# Nanobody substitutions at the surface of SecB

The target was the preprotein translocase subunit SecB from Bacillota.

Target sequence: MSMIKCEEVCLFEEAFKRNLNDVEKKDNIPVKLETNFAPNTSKEVQDAKLELLMIIGEENAERYAFYYKIKVAGIFSWYEERMSIEEAQKEIELKGMEILYSFIRTYFYDTLKKASMDPIVLPPVRFN

Starting nanobody, numbered sequentially along the chain like the target: DVQLVESGGGLVQPGGSLRLSCAASGFLLSLLTIGWFRQAPGKEREFIGAINWNDGSIYYAVSEKGRFTISRDNSKNTLYLQMNSLRPEDTAVYYCAAKYIFNTGFSEENFDYWGQGTLVTVSS

The two are predicted to dock like this:
Amino acid sequence: MSMIKCEEVCLFEEAFKRNLNDVEKKDNIPVKLETNFAPNTSKEVQDAKLELLMIIGEENAERYAFYYKIKVAGIFSWYEERMSIEEAQKEIELKGMEILYSFIRTYFYDTLKKASMDPIVLPPVRFN
Amino acid sequence: DVQLVESGGGLVQPGGSLRLSCAASGFLLSLLTIGWFRQAPGKEREFIGAINWNDGSIYYAVSEKGRFTISRDNSKNTLYLQMNSLRPEDTAVYYCAAKYIFNTGFSEENFDYWGQGTLVTVSS
Repeated sequence: MSMIKCEEVCLFEEAFKRNLNDVEKKDNIPVKLETNFAPNTSKEVQDAKLELLMIIGEENAERYAFYYKIKVAGIFSWYEERMSIEEAQKEIELKGMEILYSFIRTYFYDTLKKASMDPIVLPPVRFN
Repeated sequence: DVQLVESGGGLVQPGGSLRLSCAASGFLLSLLTIGWFRQAPGKEREFIGAINWNDGSIYYAVSEKGRFTISRDNSKNTLYLQMNSLRPEDTAVYYCAAKYIFNTGFSEENFDYWGQGTLVTVSS
């Protein structure tokens, strides 16, 4: 049972660029993932921010059908006073990443639909 | 659809070397960890090592003794297994396998995609 709570998820940045309509792209579009964990600077508050940035494709590289960039962040808190920041970080990076990724899956799918592109569903994730 | 195709297997003398290749194709390969297993006759599949395709991190099985090296060519989406100082007990079918990077386990059941395998025979 998780000792952390997701208080809020916010979209911070989203960019989409569709390339030429007649360009067919091969499978294997590149993906970059970056994460950032930032605990609250106030010692009186047990919460932290987890950011997930995902970039699909390459900006200005017309060999791919599109470029997509999205950054989401979540605010997570923990109740147990004896839980260290290191322990909280491990739990938040495990459970929080799953939450943020699920939001990105939805945003990405919706964006492709808005662009009248064949829908692409990011793969489901198993966390063990 | 993820597809994995191994090549490079064959017959080699004890003490010899062999390099296996695994050509990967599919959507968003950068979300995969791709690696090698082997299965000797009558035994379970044994994990050798893998590369996280997103950040390039390399992981080897705890039992690995340093004779095998895993590498990749990111531009060709190809995973390699360099096997040196081969012994008869290395005779096995070698499999390329992949799982998503969020699955941290390295057991056979953690991998969702498998190649057909390539046979390596080490015999004098």

All structures and binding effects described here were predicted by computation, and none was measured.

## 1. Positions 26 and 27

The first variant put serine in place of Gly26 and leucine in place of Phe27, both in the binder's CDR1 loop. It ranked lower than the starting design, which remained the incumbent. Gly26 had only grazed target Asp27 and Asn28, while Phe27 had rested against target Ile29 and Ile120. The variant could not be placed reliably on SecB, and neither substitution could be blamed alone.

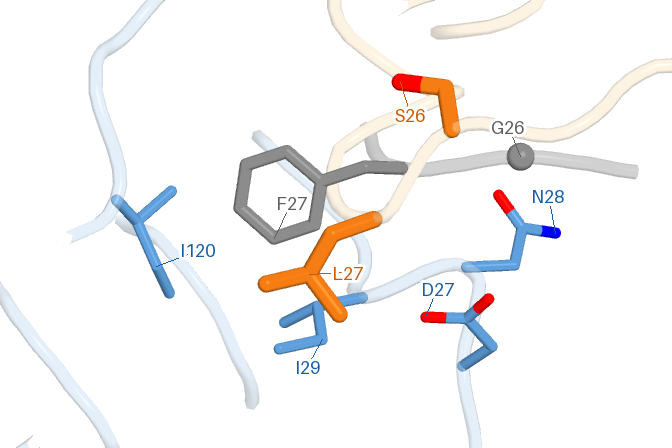
Leucine in place of Phe27 and serine in place of Gly26, with old side chains gray, new ones orange, and target Asp27, Asn28, Ile29 and Ile120 blue. Here and below, any dashes link polar atoms that lie close in one sampled model; a bond that most other predictions lack is treated as absent in the text.

## 2. Positions 31, 54 and 102

With valine in place of Leu31, tyrosine in place of Asn54 and tyrosine in place of Phe102, one substitution in each CDR, the nanobody scored below the incumbent. Leu31 had contacted target Val31 and Pro123, and Asn54 had hydrogen-bonded to that valine's backbone. Phe102 had lain against target Leu33, Tyr101, Val125 and Phe127. No dependable model of the complex emerged to show which change mattered.

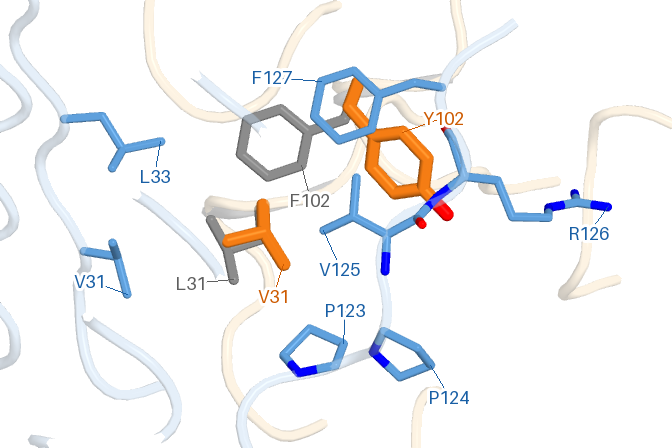
Tyrosine in place of Phe102 and valine in place of Leu31, overlaid on the earlier pose near target Val31, Leu33, Pro123 and Phe127.

## 3. Positions 28, 103 and 111

Valine in place of Leu28, glutamine in place of Asn103 and glutamate in place of Phe111 were together predicted to weaken binding. Leu28 had touched target Ile29 and Val31. In CDR3, Asn103 had hydrogen-bonded to target Arg126 and Asn128, while Phe111 scarcely reached that arginine. The shorter valine may have given up hydrophobic contact, but the variant's position was too uncertain to tell.

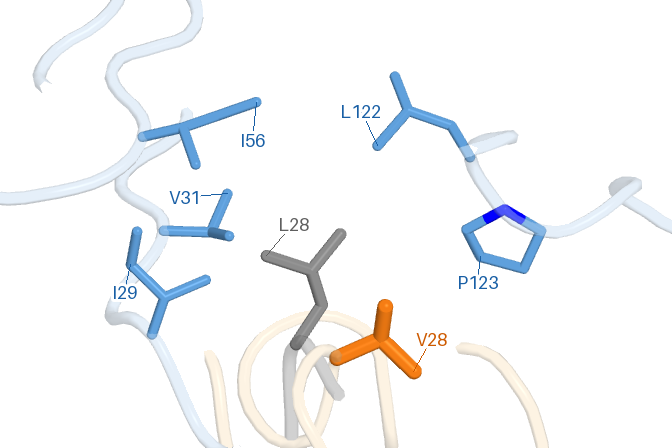
Valine in place of Leu28, overlaid on the earlier pose beside target Ile29, Val31, Ile56, Leu122 and Pro123.

## 4. Positions 30, 54 and 102

This variant carried arginine in place of Ser30, serine in place of Asn54 and leucine in place of Phe102. It ranked below the incumbent. Ser30 and Asn54 had both met target Val31, and Phe102 had covered the largely hydrophobic surface around target Leu33 and Tyr101. Without a trustworthy pose, the cause remained open.

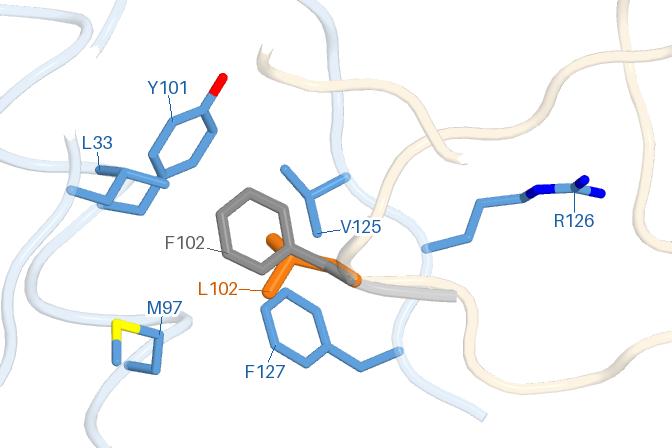
Leucine in place of Phe102, overlaid on the earlier pose near target Leu33, Met97, Tyr101, Val125 and Phe127.

## 5. Position 28

Phenylalanine in place of Leu28, in CDR1, was predicted to strengthen binding greatly. The ring kept leucine's contacts with target Ile29 and Val31 and also reached target Ile120, Leu122 and Pro123. The larger side chain probably filled a hydrophobic hollow that leucine had only partly occupied, shielding more nonpolar surface from water. This variant became the incumbent.

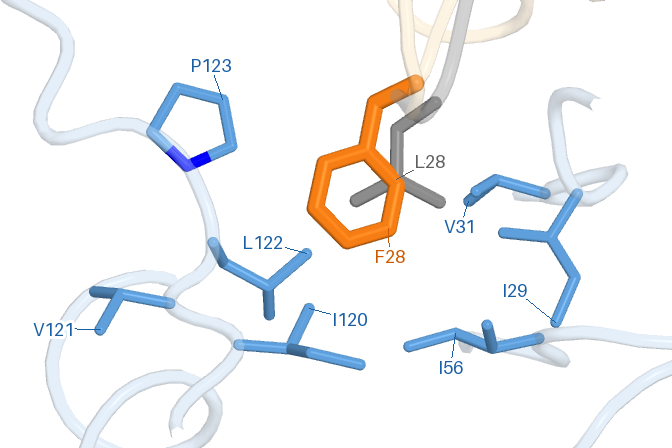
Phenylalanine in place of Leu28, among target Ile29, Val31, Ile56 and Ile120 through Pro123.

## 6. Positions 26 and 112

A variant with aspartate in place of Gly26 and alanine in place of Asp112 scored above the incumbent. Where glycine had only brushed target Asn28, Asp26 formed a hydrogen bond with it, backbone to backbone, as did binder Phe27. Phe27 also gained contact with target Phe66, and binder Phe28 with target Phe108.

In CDR3, Asp112's initial salt bridge to target Arg126 had already lapsed in the incumbent, and alanine made no lasting contact either. The contacts suggested a better-seated CDR1, although neither substitution was tested alone here. Both were carried forward.

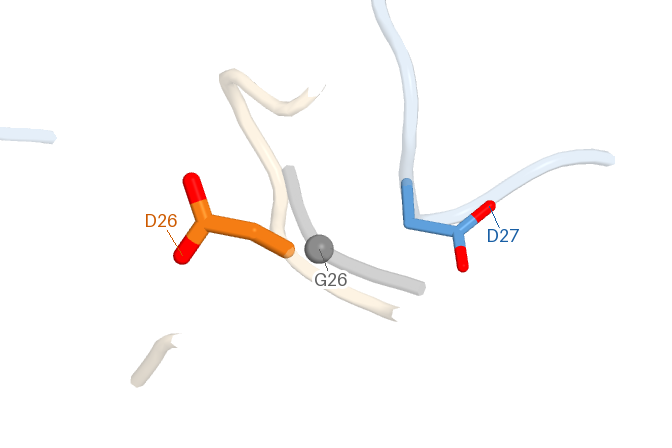
Aspartate in place of Gly26, beside target Asp27.

## 7. Position 26

Serine in place of Asp26 lowered the ranking, so aspartate stayed. Both residues made the same main-chain hydrogen bond with target Asn28, and the contacts did not explain the difference.

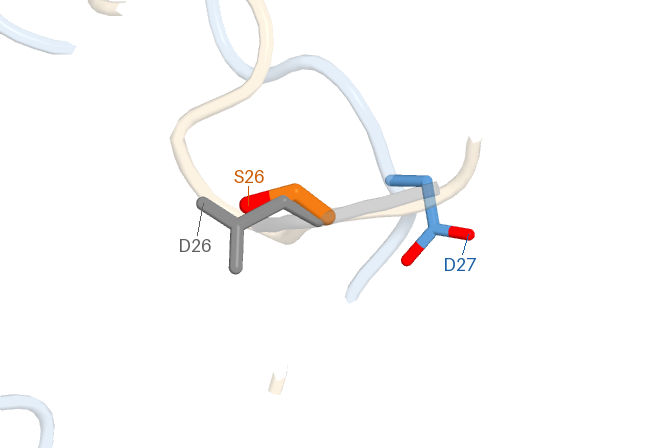
Serine in place of Asp26, beside target Asp27.

## 8. Positions 26, 29 and 54

Glycine in place of Asp26, phenylalanine in place of Leu29 and glutamine in place of Asn54 left the variant far below the incumbent. Phe29 still touched target Asn28, and Gln54 still bonded to the backbone of target Val31. However, Gly26 lacked the backbone bond to target Asn28. Binder Phe27 gained contact with target Lys26 but lost target Phe66 and its backbone bonds to target Asn28 and Ile29. Flexible glycine may have loosened CDR1, though the other substitutions could have contributed.

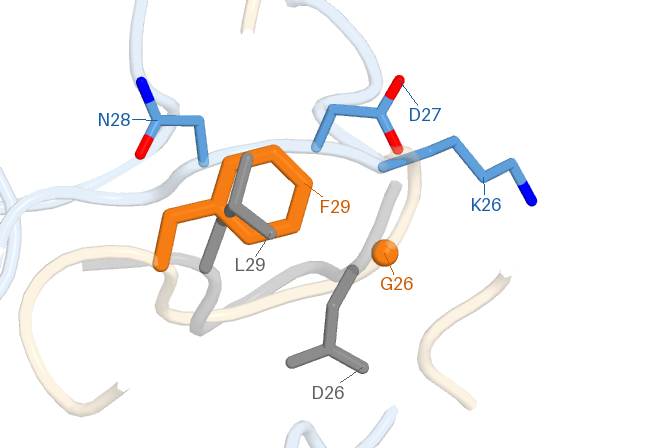
Glycine in place of Asp26 and phenylalanine in place of Leu29, with target Lys26, Asp27 and Asn28.

## 9. Position 31

Isoleucine in place of Leu31 was predicted to weaken binding sharply. Leucine had fitted against target Val31 and Pro123, whereas the variant had no reliable placement. These side chains are isomers, but isoleucine branches closer to the backbone, so this CDR1 site appeared to need a particular shape as well as hydrophobicity.

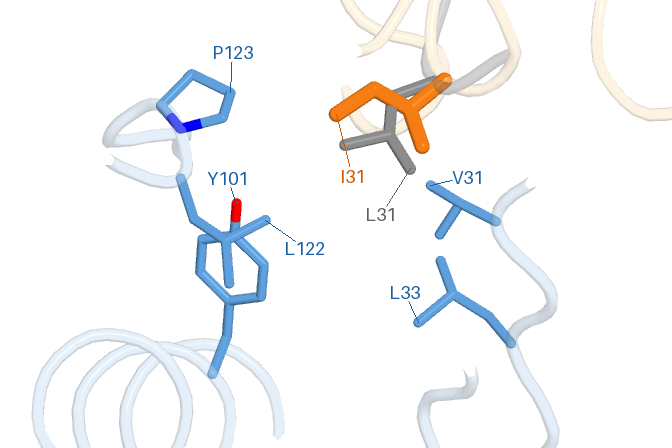
Isoleucine in place of Leu31, with target Val31, Leu33, Tyr101, Leu122 and Pro123.

## 10. Positions 30, 31 and 54

Tryptophan in place of Ser30 was combined with isoleucine in place of Leu31 and valine in place of Asn54. The variant ranked far lower, and its pose was uncertain. In the incumbent, Ser30 had hydrogen-bonded to the backbone of target Ile29 and Val31, and Asn54 to that of Val31. Bulky or nonpolar replacements probably suited those roles poorly, but Ile31 had already caused a large drop alone.

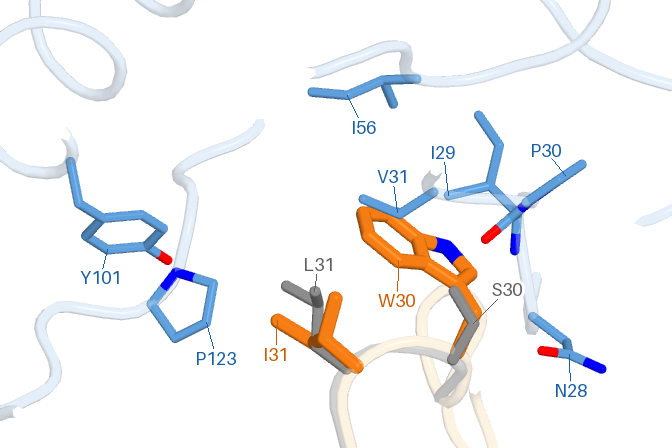
Tryptophan in place of Ser30 and isoleucine in place of Leu31, overlaid on the earlier pose near target Asn28 through Val31 and Pro123.

## 11. Position 29

With asparagine in place of Leu29, the nanobody scored far below the incumbent. Both side chains lay against target Asn28, so the contacts offered no explanation. A polar neighbour on the target did not, in this case, favor a polar replacement in CDR1.

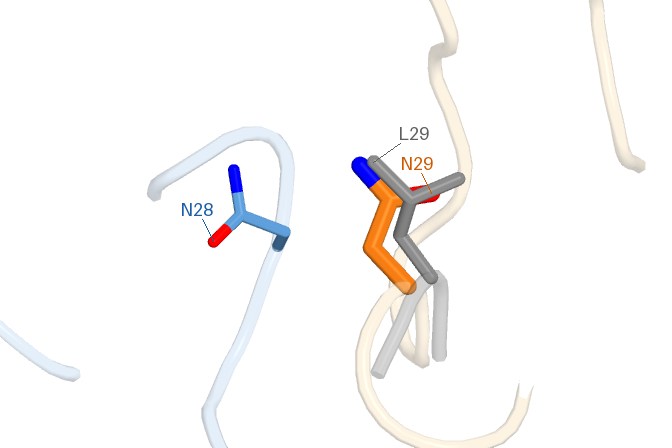
Asparagine in place of Leu29, beside target Asn28.

## 12. Position 30

Valine in place of Ser30 greatly weakened predicted binding and left no convincing pose. Serine's own backbone had bonded to target Asn28, and its hydroxyl to the backbone of target Ile29 and Val31. Branched and lacking a hydroxyl, valine may have crowded this site while leaving the target's backbone groups without a partner.

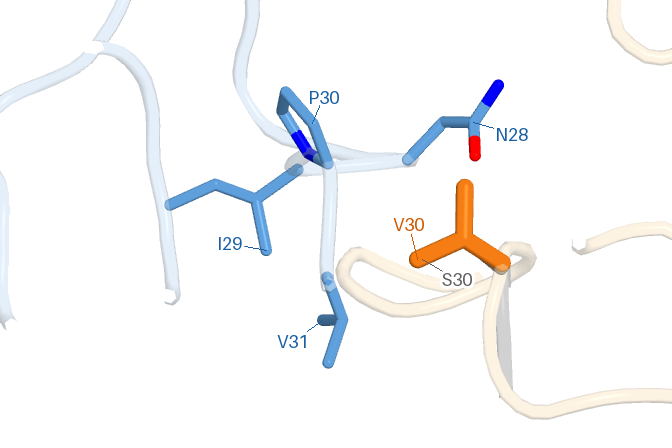
Valine in place of Ser30, overlaid on the earlier pose beside target Asn28, Ile29, Pro30 and Val31.

## 13. Positions 100, 101 and 107

CDR3 received valine in place of Tyr100, leucine in place of Ile101 and glycine in place of Ser107. The variant ranked higher and became the incumbent. Val100 retained contact with target Pro123 and Val125 and added target Tyr101 and Pro124. Leu101 settled against target Leu33, which isoleucine had hardly reached, while position 107 made no consistent contact before or after.

CDR1 also shifted: Phe28 lost target Val31, and Ser30 exchanged its bonds to the target backbone for a side-chain bond to target Asn28 and packing against Val31. CDR3 may have fitted the hydrophobic surface more closely, but no single substitution could be credited.

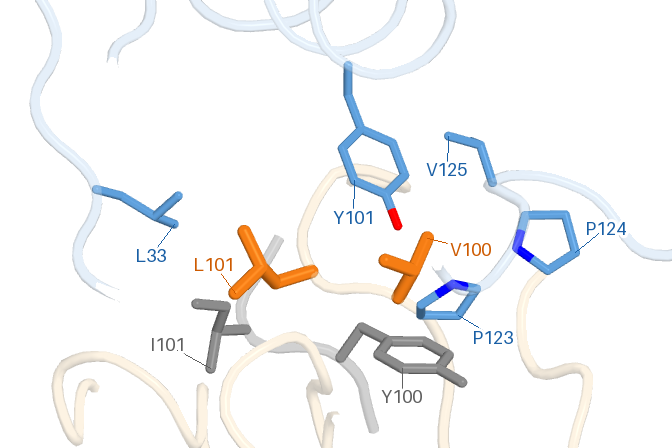
Valine in place of Tyr100 and leucine in place of Ile101, with target Leu33, Tyr101 and Pro123 through Val125.

## 14. Positions 27, 54 and 110

Tyrosine in place of Phe27, glutamate in place of Asn54 and glutamate in place of Asn110 together scored far below the incumbent. Tyr27 kept phenylalanine's hydrophobic partners but lost the backbone bond with target Asn28, and binder Ser30 lost its bonds to that residue too. Glu54 no longer bonded to target Val31, and both it and binder Leu101 lost target Leu33. In CDR3, Glu110 turned a glancing contact with target Arg126 into a salt bridge, which apparently could not offset the losses.

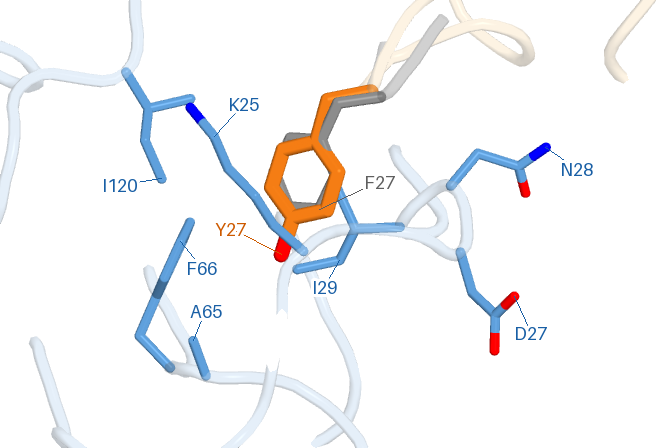
Tyrosine in place of Phe27, with target Lys25, Asp27, Asn28, Ile29, Phe66 and Ile120.

## 15. Position 100

Phenylalanine in place of Val100 ranked much lower. The ring kept all of valine's partners and added target Phe127. Meanwhile, binder Phe27 lost target Lys26, and Ser30 lost its side-chain bond to target Asn28 and its packing against target Val31, regaining a bond to the backbone of target Ile29. A bulky ring here may have disturbed how CDR1 sat, an inference consistent with the earlier gain when tyrosine was among the residues replaced.

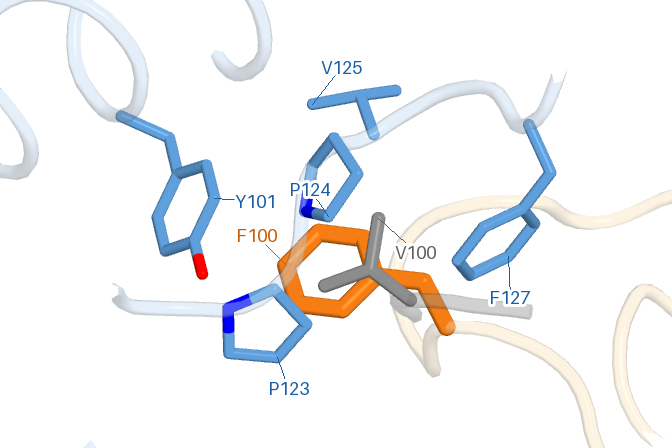
Phenylalanine in place of Val100, with target Tyr101, Pro123, Pro124, Val125 and Phe127.

## 16. Positions 26, 102 and 103

Valine in place of each of Asp26, Phe102 and Asn103 was predicted to weaken binding greatly. Val26 preserved the backbone bond with target Asn28. Val102 touched target Met97, Glu98 and Tyr101 but missed Leu33, Leu52 and Met54, which the ring had reached. Val103 stayed against target Val125 without bonding to its backbone.

Elsewhere, binder Leu31 and Tyr113 gained contacts, while Ser30 and Asn54 lost some. Reduced packing and hydrogen bonding in CDR3 plausibly contributed, though the substitutions could not be separated.

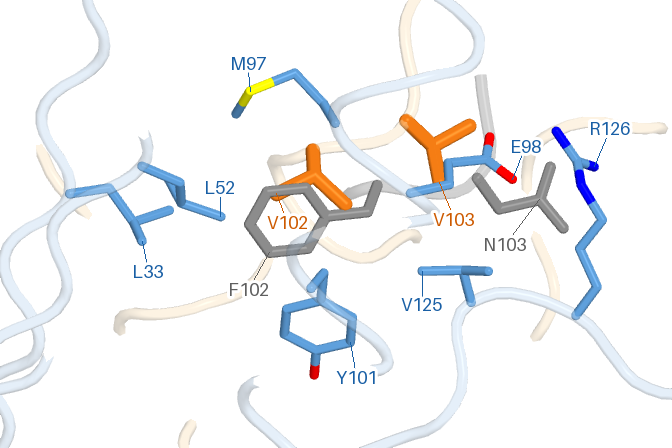
Valine in place of both Phe102 and Asn103, with target Leu33, Leu52, Met97, Tyr101 and Val125.

## What the predictions favored

The best design came from variant 13 and ranked far above the start. It carried the new residues Asp26, Phe28, Val100, Leu101, Gly107 and Ala112, and its interface was predicted with confidence.

Final nanobody: DVQLVESGGGLVQPGGSLRLSCAASDFFLSLLTIGWFRQAPGKEREFIGAINWNDGSIYYAVSEKGRFTISRDNSKNTLYLQMNSLRPEDTAVYYCAAKVLFNTGFGEENFAYWGQGTLVTVSS

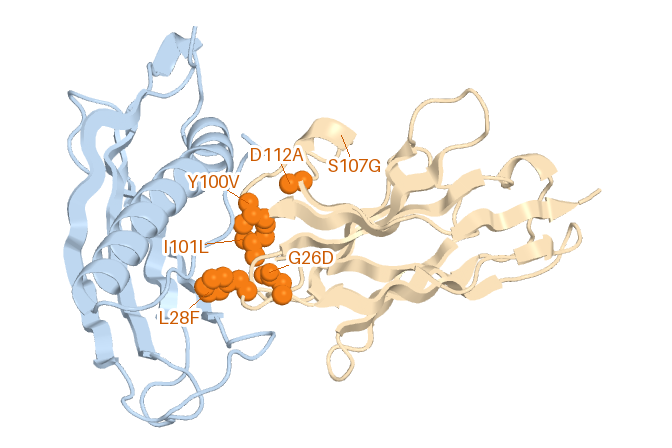
The whole final complex, with the target pale blue, the binder pale orange and side chains that differ from the start as orange spheres.

The predictions favored a CDR1 that paired its backbone with target Asn28 and Ile29 and covered the neighbouring hydrophobic surface. The clearest gain was an aromatic ring at binder position 28, which finally lay among target Ile29, Ile56, Phe108, Ile120, Leu122 and Pro123. Single substitutions also supported aspartate at binder position 26, leucine at 29 and 31, and a small, hydrogen-bonding serine at 30.

In CDR3, compact valine was preferred to phenylalanine at position 100, beside target Pro123 through Val125. Other binder residues were tested only in combination, so their support was less direct. These included Phe27 against target Phe66 and Ile120, nonpolar Leu101 and Phe102 around target Leu33, and Asn54 and Asn103 bonded to the target backbone.

The predictions argued against branching near the backbone at binder positions 30 and 31, asparagine at 29 and a bulky ring at 100. An added contact or salt bridge did not rescue variants in which CDR1 lost hydrogen bonds to target Asn28.